# Nanobody design against a DUF2267 domain protein

The target is a DUF2267 domain-containing protein from Actinomycetes, and the sequence used here may be a single domain of it.

Target sequence: MGDKQFFRKVAELSGLTVEEAADATRATLECLGSRLSSGERRYLVEHLHEGLRDAVPVDGNGRMQCFGLPELLRRVHQRTGLNDRDTESGVRGVLTALREDLGAEVFDHVMQQVPNEFRAMARVRAAA

The site considered here is mostly helical. It includes a hydrophobic patch (Leu69, Pro70, Leu73, Ala120, Met121), acidic residues (Asp84, Glu88, Glu117) and several arginines, and it runs into a loop formed by Arg123, Val124 and Arg125.

Starting nanobody (VHH): QVKLQESGGGLVQPGGSLRLSCASSVPLSRFFNMGWYRQAPGKQRELVAGIDRDGYTDYADSVKGRFTISRDDAKNTVFLQMNSLTTEDTAVYYCNAWEIVRLDVYNYWGQGTQVTVSS

Folding the sequences together gives this model.
């Protein structure tokens, strides 16, 4: 799935505009990458489409940051300027779209390094 | 102020069934997610099952096909139906709920209910 199609999927899932969905996607991937070990970042990047890989920090900072869902939401809020509701919806939409795009096996592998609340933001089954 | 109260635990033989209930002092629609965790002696607390406010569910691999989480919003209650129980299911089961308010996460836990699967 290309990056434009990915952003449209996020927009559909979150109720955001496509531009807002793109911003939420980049912010969420950057934050998720900073929460992961360098090995897990590489694993994630290997499975991402090329247009999304630039959002994951791969250089300069090998240190894994330790934070939970409130900090993820705060960082996305600050980087996108979205209000609280749209920030929540955007992060949920991004994580849901990632689960669908990467597949359950790859997504669950990445989620092993983060608090369960991150995985809970992604819907297990898409709503009809 | 939010209170979660579990019930339905007890002693059961292998292969048996139990239904756990978690009554909430507030409407379930407040919570982003609700679920059940369990902790066996000497082990870490682990997720058993979760259900979000839209009805989407998630299960630990060890309980898939045997356990079913459900909710009754009119009764402010979440249920865990546990079938085909084995001794490996012996643990204290905790009800959990959490909500997001102004980008902060608030977690709530019940006191726990003992489930013992023994011959």

Nanobody residues are numbered sequentially along the chain, without an antibody numbering scheme. Every structure and outcome below is a computed prediction, and no binding has been measured. Each step applies mutations to the baseline, the best design up to that point, and is compared with it. The first baseline is the starting nanobody, which has no reliable predicted placement on the target.

## D52S/Y56R

The predicted effect of D52S/Y56R is negative. These CDR2 mutations remove an acid and trade an aromatic ring for a positive charge, which may be unwelcome on an arginine-rich surface. Neither design docks reliably, so contacts cannot confirm this, and the baseline stays.

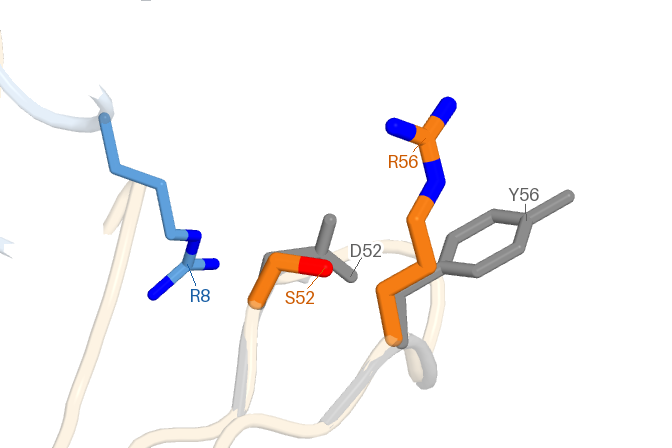
D52S/Y56R near target Arg8, with the old binder laid onto the new pose (old side chains gray, new ones orange, target residues blue). In every panel, a dashed line is a polar contact in that particular model; the description keeps to bonds found in a majority of the models.

## N33G/Y56R

N33G/Y56R ranks worse than the baseline and is dropped. The same CDR2 arginine is now paired with removal of an amide side chain from CDR1. The placement remains uncertain, and either mutation could be responsible.

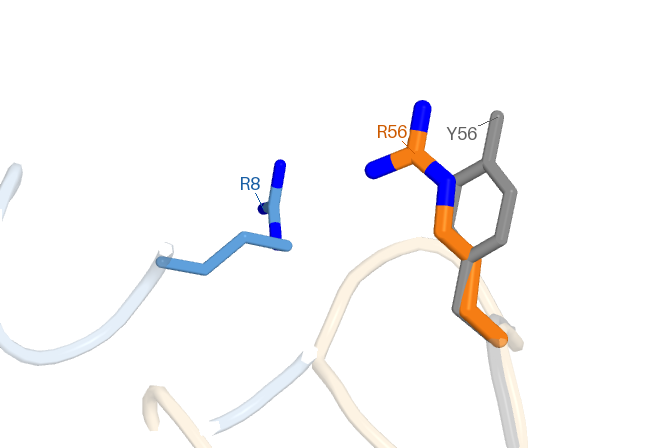
Y56R and target Arg8, with the old binder laid onto the new pose.

## R53D/L103V

R53D/L103V is predicted to be harmful and is not kept. It reverses a charge in CDR2 and shortens a hydrophobic side chain in CDR3. There are no dependable contacts to explain the result.

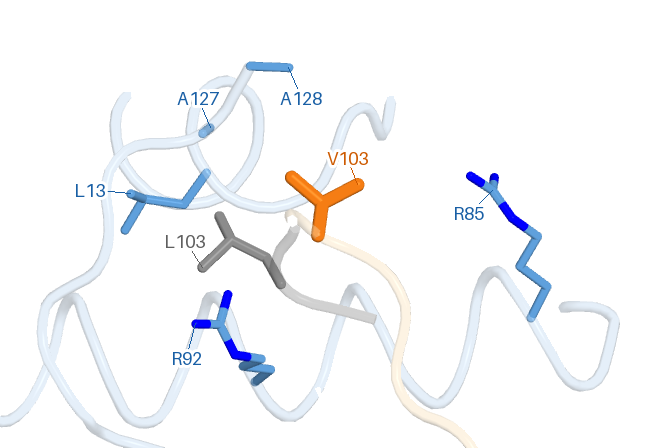
L103V with target Leu13, Arg85, Arg92, Ala127 and Ala128, the old binder laid onto the new pose.

## N33Q/V105A

With N33Q/V105A, the ranking is about the same. The CDR1 amide grows by a methylene and the CDR3 valine shrinks to alanine. The nanobody still has no settled position, so this says little about what either residue would need in a formed interface. The baseline is unchanged.

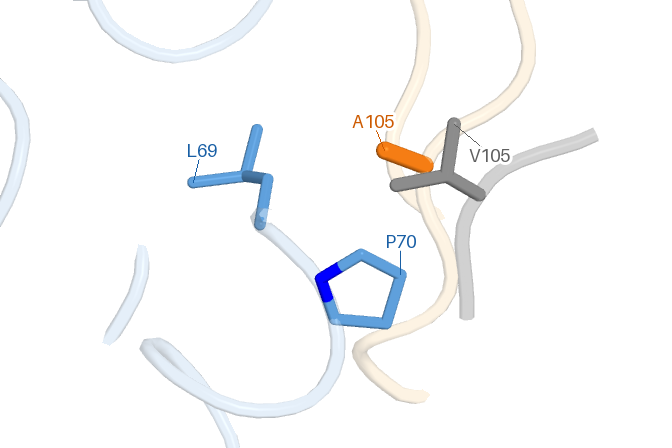
V105A beside target Leu69 and Pro70.

## D52E/V105S

D52E/V105S has a negative predicted effect and is discarded. The CDR2 acid keeps its charge on a longer side chain, while a hydrophobic CDR3 residue becomes small and polar. The docking is too uncertain to show a cause.

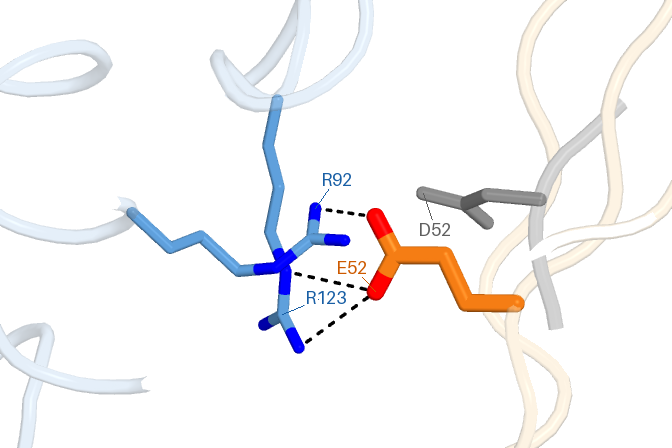
D52E with target Arg92 and Arg123.

## F32Q/Y56Q

F32Q/Y56Q is predicted to be roughly harmless, but brings no gain and is not adopted. Aromatic residues in CDR1 and CDR2 both become glutamine. Since neither design has a trustworthy interface, the tie does not show that the rings are dispensable.

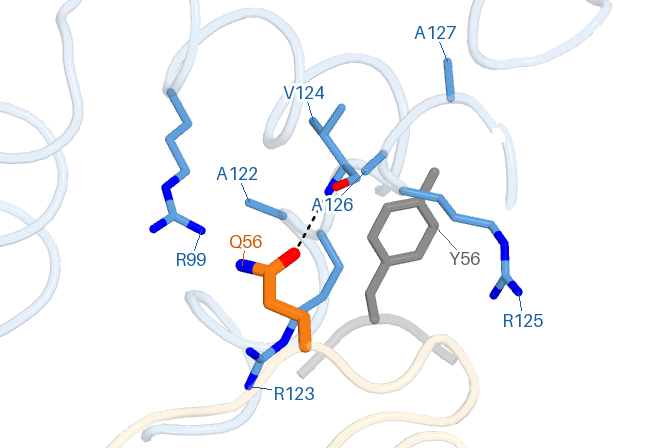
Y56Q with target Arg99 and the stretch from Ala122 to Ala127.

## Y56R/I100W

Y56R/I100W ranks worse, leaving the baseline in place. It combines the CDR2 arginine with a much bulkier hydrophobic residue in CDR3, and no convincing placement emerges. Each pair containing Y56R has ranked worse, which suggests that arginine is a poor fit here, although it is never tested alone.

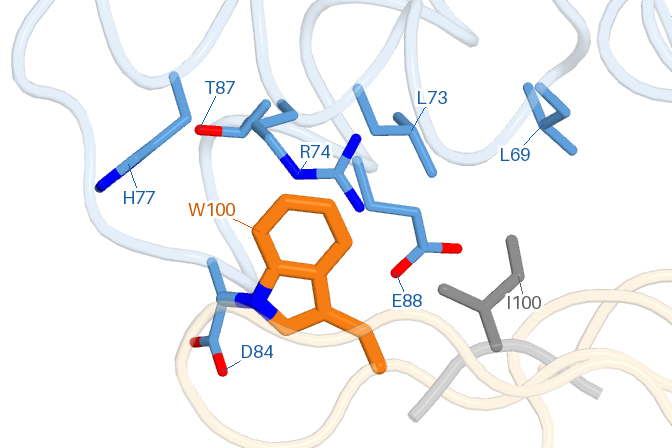
I100W among target Leu69, Leu73, His77, Asp84 and Glu88.

## D54E/L103S

The predicted effect of D54E/L103S is negative, and the pair is set aside. A CDR2 acid is lengthened and a CDR3 leucine gives way to a small hydroxyl side chain. Losing hydrophobic surface could matter, but there is no reliable interface in which to check this.

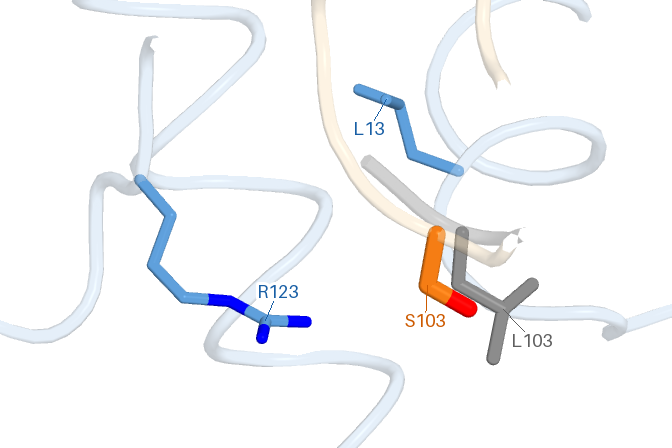
L103S with target Leu13 and Arg123, the old binder laid onto the new pose.

## R53K/R102G

R53K/R102G is predicted to be helpful and becomes the baseline. The nanobody now takes a defined position on the target. In CDR2, Lys53 forms a salt bridge with target Glu88, though it also lies near the like charge of target Arg92. In CDR3, Gly102 only grazes target Asp84.

An arginine at 102 might have been expected to pair with that aspartate, so one possible reading is that the long side chain has too little room there. The two mutations arrive together, and neither can take the credit alone.

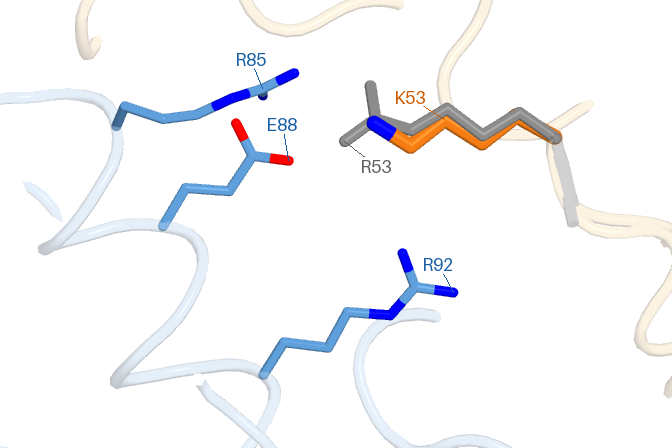
R53K with target Arg85, Glu88 and Arg92.

## W98F/G102S

W98F/G102S ranks far better, and both CDR3 mutations are carried forward. Phe98 rests against target Leu69, Glu117 and Ala120, just as the tryptophan does. Ser102 turns glycine's faint contact with target Asp84 into a hydrogen bond, a natural role for a short hydroxyl beside a carboxylate.

Other parts of the nanobody adjust too. Asn33 gains contact with target Ala120, framework Leu47 meets target Arg119, and Asp52 switches its salt bridge from target Arg92 to Arg123. The gain may reflect the new hydrogen bond, an easier fit for the smaller ring, or this wider reseating.

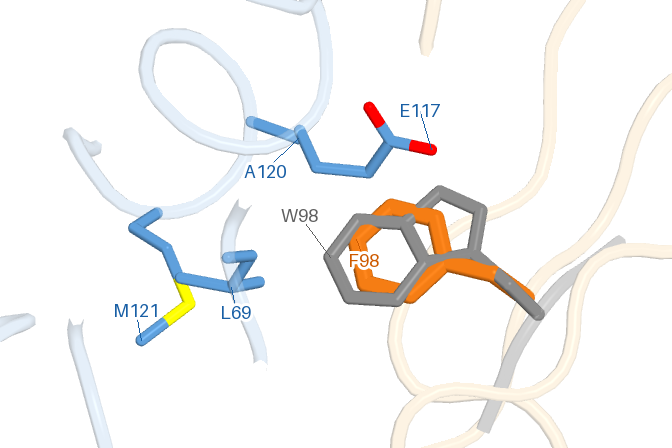
W98F against target Leu69, Glu117, Ala120 and Met121.

## D52G/Y59G/F98S

D52G/Y59G/F98S has a positive predicted effect and gives a new baseline. All three mutated positions nevertheless lose interactions. In CDR2, the salt bridge from Asp52 to target Arg123 dwindles to a light touch from glycine, and the backbone hydrogen bond from position 59 to target Arg119 disappears. In CDR3, Ser98 makes no lasting contact where phenylalanine lay against target Leu69, Glu117 and Ala120.

The gains are elsewhere. Binder Asn33 now hydrogen-bonds to target Arg123, and binder Asp54 lies against target Val124. Binder Phe32 leaves target Glu88 and Arg92 for Ala120, a more hydrophobic neighbor, while binder Leu47 loses target Arg119. The smaller side chains may let CDR1 and CDR2 settle more closely against the target's loop and the helix before it, but their separate contributions are unknown.

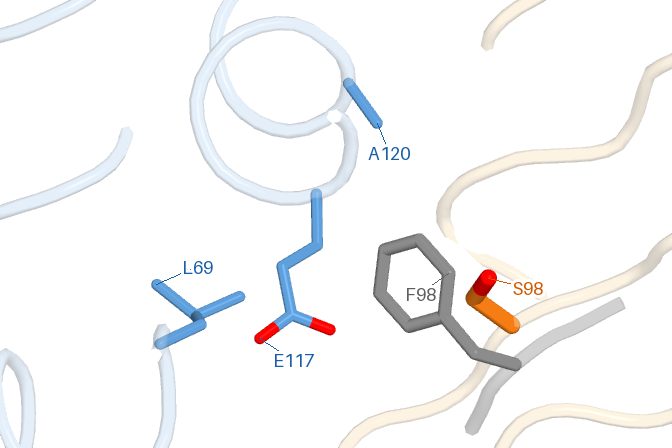
F98S with target Leu69, Glu117 and Ala120.

## D58E/S102N

D58E/S102N is predicted to be harmful, so the baseline holds. In CDR2, Asp58 lies against target Arg123 and forms a salt bridge with it. The longer glutamate keeps that bridge and adds one to target Arg119, but its packing moves to Arg119 and its charge comes close to target Asp108. In CDR3, Asn102 merely brushes target Asp84, losing serine's hydrogen bond.

The lost bond and the nearby like charge could each offset the extra salt bridge. More charge pairs do not necessarily make a better design.

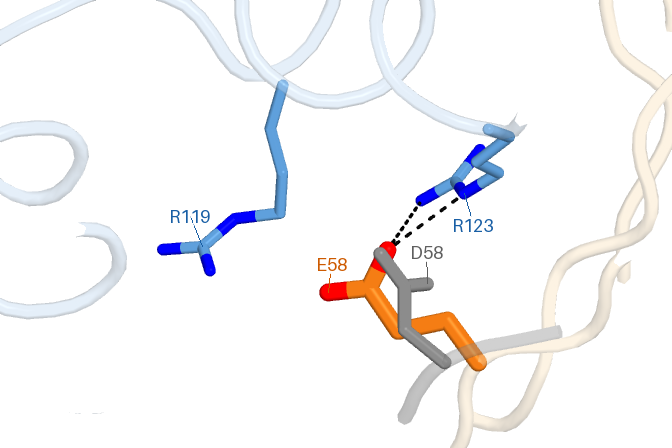
D58E with target Arg119 and Arg123.

## I100H/V105Y

I100H/V105Y ranks far worse and is rejected. In the baseline, these CDR3 residues cover much of the hydrophobic patch: Ile100 sits against target Leu73, Glu88 and Met121, and Val105 against target Leu69 and Pro70. With histidine and tyrosine, the nanobody can no longer be placed with confidence. Flat, more polar rings probably fit this surface less well than compact branched side chains, though one mutation could account for most of the loss.

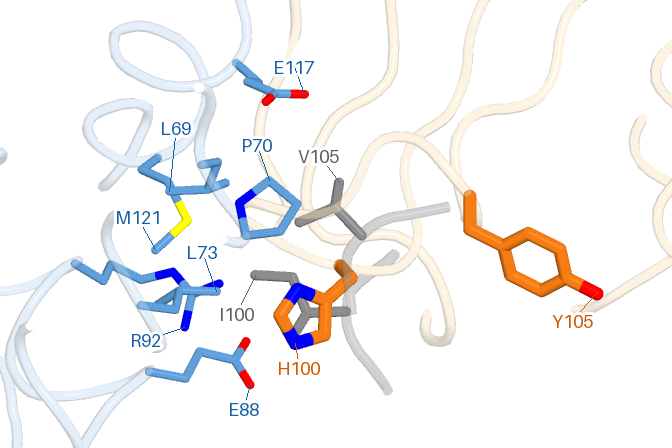
I100H/V105Y laid onto the earlier design's pose, with target Leu69, Pro70, Leu73, Glu88 and Met121.

## N33T/G50F/D58P

The predicted effect of N33T/G50F/D58P is strongly negative, and none of it is kept. All three baseline residues meet target Arg123: Asn33 by a hydrogen bond, Gly50 by a glancing contact and Asp58 by a salt bridge. Asn33 also touches target Ala120.

The variant has no dependable docking. Threonine may be too short to keep the hydrogen bond, proline cannot form the salt bridge, and phenylalanine may occupy space that the arginine needs.

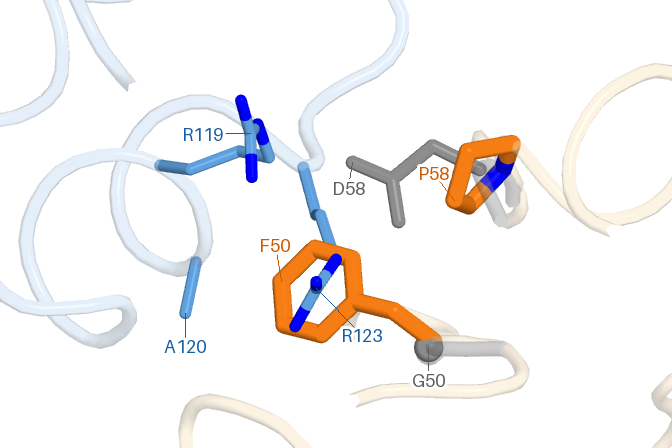
D58P and G50F laid onto the earlier design's pose, with target Arg119, Ala120 and Arg123.

## F32L/G50H/Y56D

F32L/G50H/Y56D is predicted to be very harmful, and the baseline is retained. Binder Phe32 normally rests on target Ala120 and Met121. Binder Tyr56 hydrogen-bonds to target Arg99 and spreads across that residue, Arg123, Val124 and Arg125.

After mutation, the placement becomes unreliable. Aspartate complements the arginines in charge, but probably cannot replace the broad face of tyrosine. Leucine also removes a ring, and histidine at 50 may crowd target Arg123, so the cause cannot be narrowed to one position.

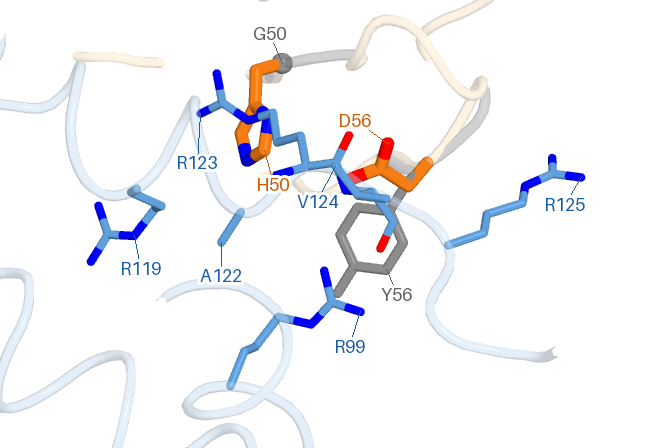
Y56D and G50H laid onto the earlier design's pose, with target Arg99, Arg119, Arg123, Val124 and Arg125.

## D54N/S102D

With D54N/S102D the design ranks far worse, and the pair is dropped. In the baseline, binder Asp54 lies along target Val124 and Arg125, with hydrogen bonds to Arg125 that involve the backbone of each partner. Binder Ser102 hydrogen-bonds to target Asp84.

The variant loses its defined position. Asparagine keeps the shape of residue 54 but removes its charge in a basic region, while aspartate at 102 would face another carboxylate. Either change in charge could plausibly upset the interface.

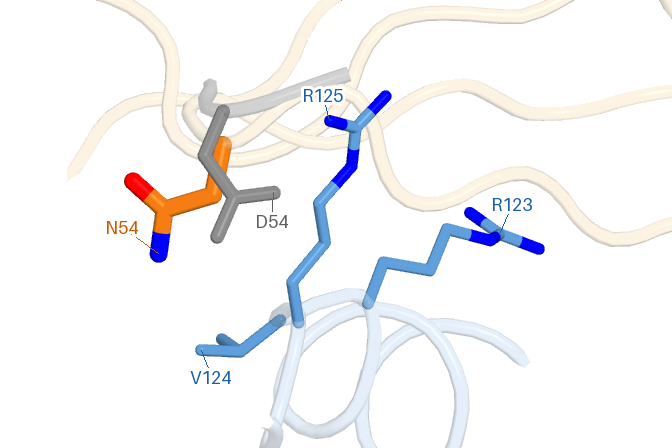
D54N laid onto the earlier design's pose, with target Arg123, Val124 and Arg125.

## N33A/I51L

N33A/I51L has a large negative predicted effect and is not adopted. Baseline Asn33 touches target Ala120 and hydrogen-bonds to target Arg123, whereas Ile51 only skims that arginine. The variant cannot be docked reliably. Alanine has no side-chain group for the hydrogen bond, which offers the simpler explanation, but leucine could also alter the shape of CDR2.

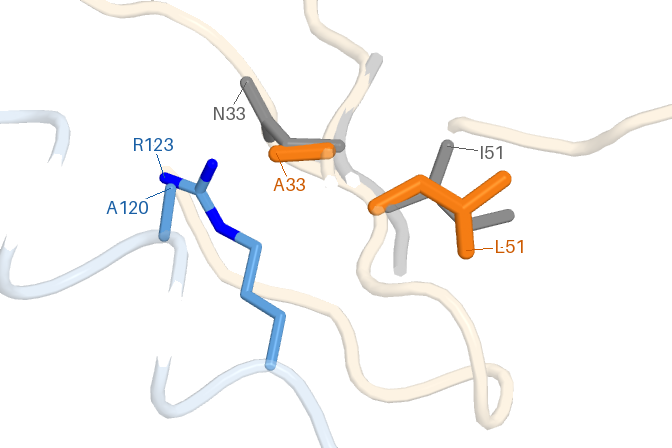
N33A/I51L laid onto the earlier design's pose, with target Ala120 and Arg123.

## The resulting design

The best design is the baseline set by D52G/Y59G/F98S. Relative to the start it carries D52G/R53K/Y59G/W98S/R102S. It ranks far better than the starting nanobody and has a confidently predicted interface.

Final sequence: QVKLQESGGGLVQPGGSLRLSCASSVPLSRFFNMGWYRQAPGKQRELVAGIGKDGYTDGADSVKGRFTISRDDAKNTVFLQMNSLTTEDTAVYYCNASEIVSLDVYNYWGQGTQVTVSS

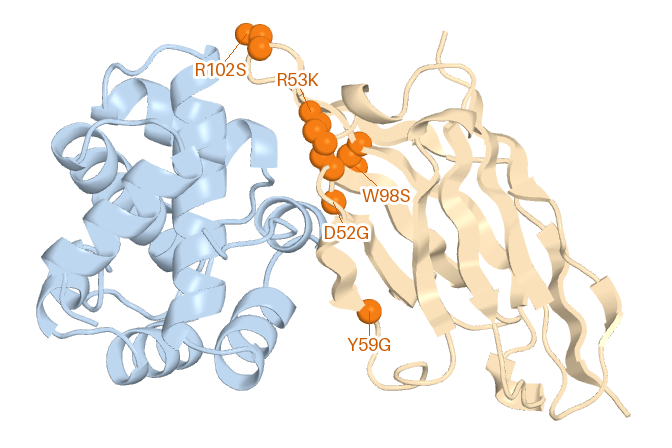
The whole final complex, with the target in pale blue, the binder in pale orange and side chains that differ from the start as orange spheres.

## What this target wants from a binder

On the helical surface, the predictions favor aliphatic side chains from CDR3. Binder Ile100 covers target Leu73 and Met121, Val105 covers target Leu69 and Pro70, and Leu103 lies against target Leu73, His77, Asp84 and Thr87. From CDR1, Phe32 adds a ring against target Ala120 and Met121. At binder position 102, a small neutral hydrogen-bond donor such as serine appears to suit target Asp84.

At the target's basic loop, they favor a mix of polar and aromatic residues. Binder Asn33 and Asp58 hold target Arg123, Asp54 engages target Arg125, and Tyr56 spans the loop and target Arg99. Small residues at binder positions 50, 52, 59 and 98 are compatible with this arrangement, even though they contribute little direct contact.

The predictions argue against bulk at binder position 50, polar rings at 100 and 105, a charged residue in place of Tyr56, and asparagine or aspartate at 102. They also argue against giving up the amide at 33 or the acids at 54 and 58. Every mutation was tested in combination, so these preferences for single positions remain inferences.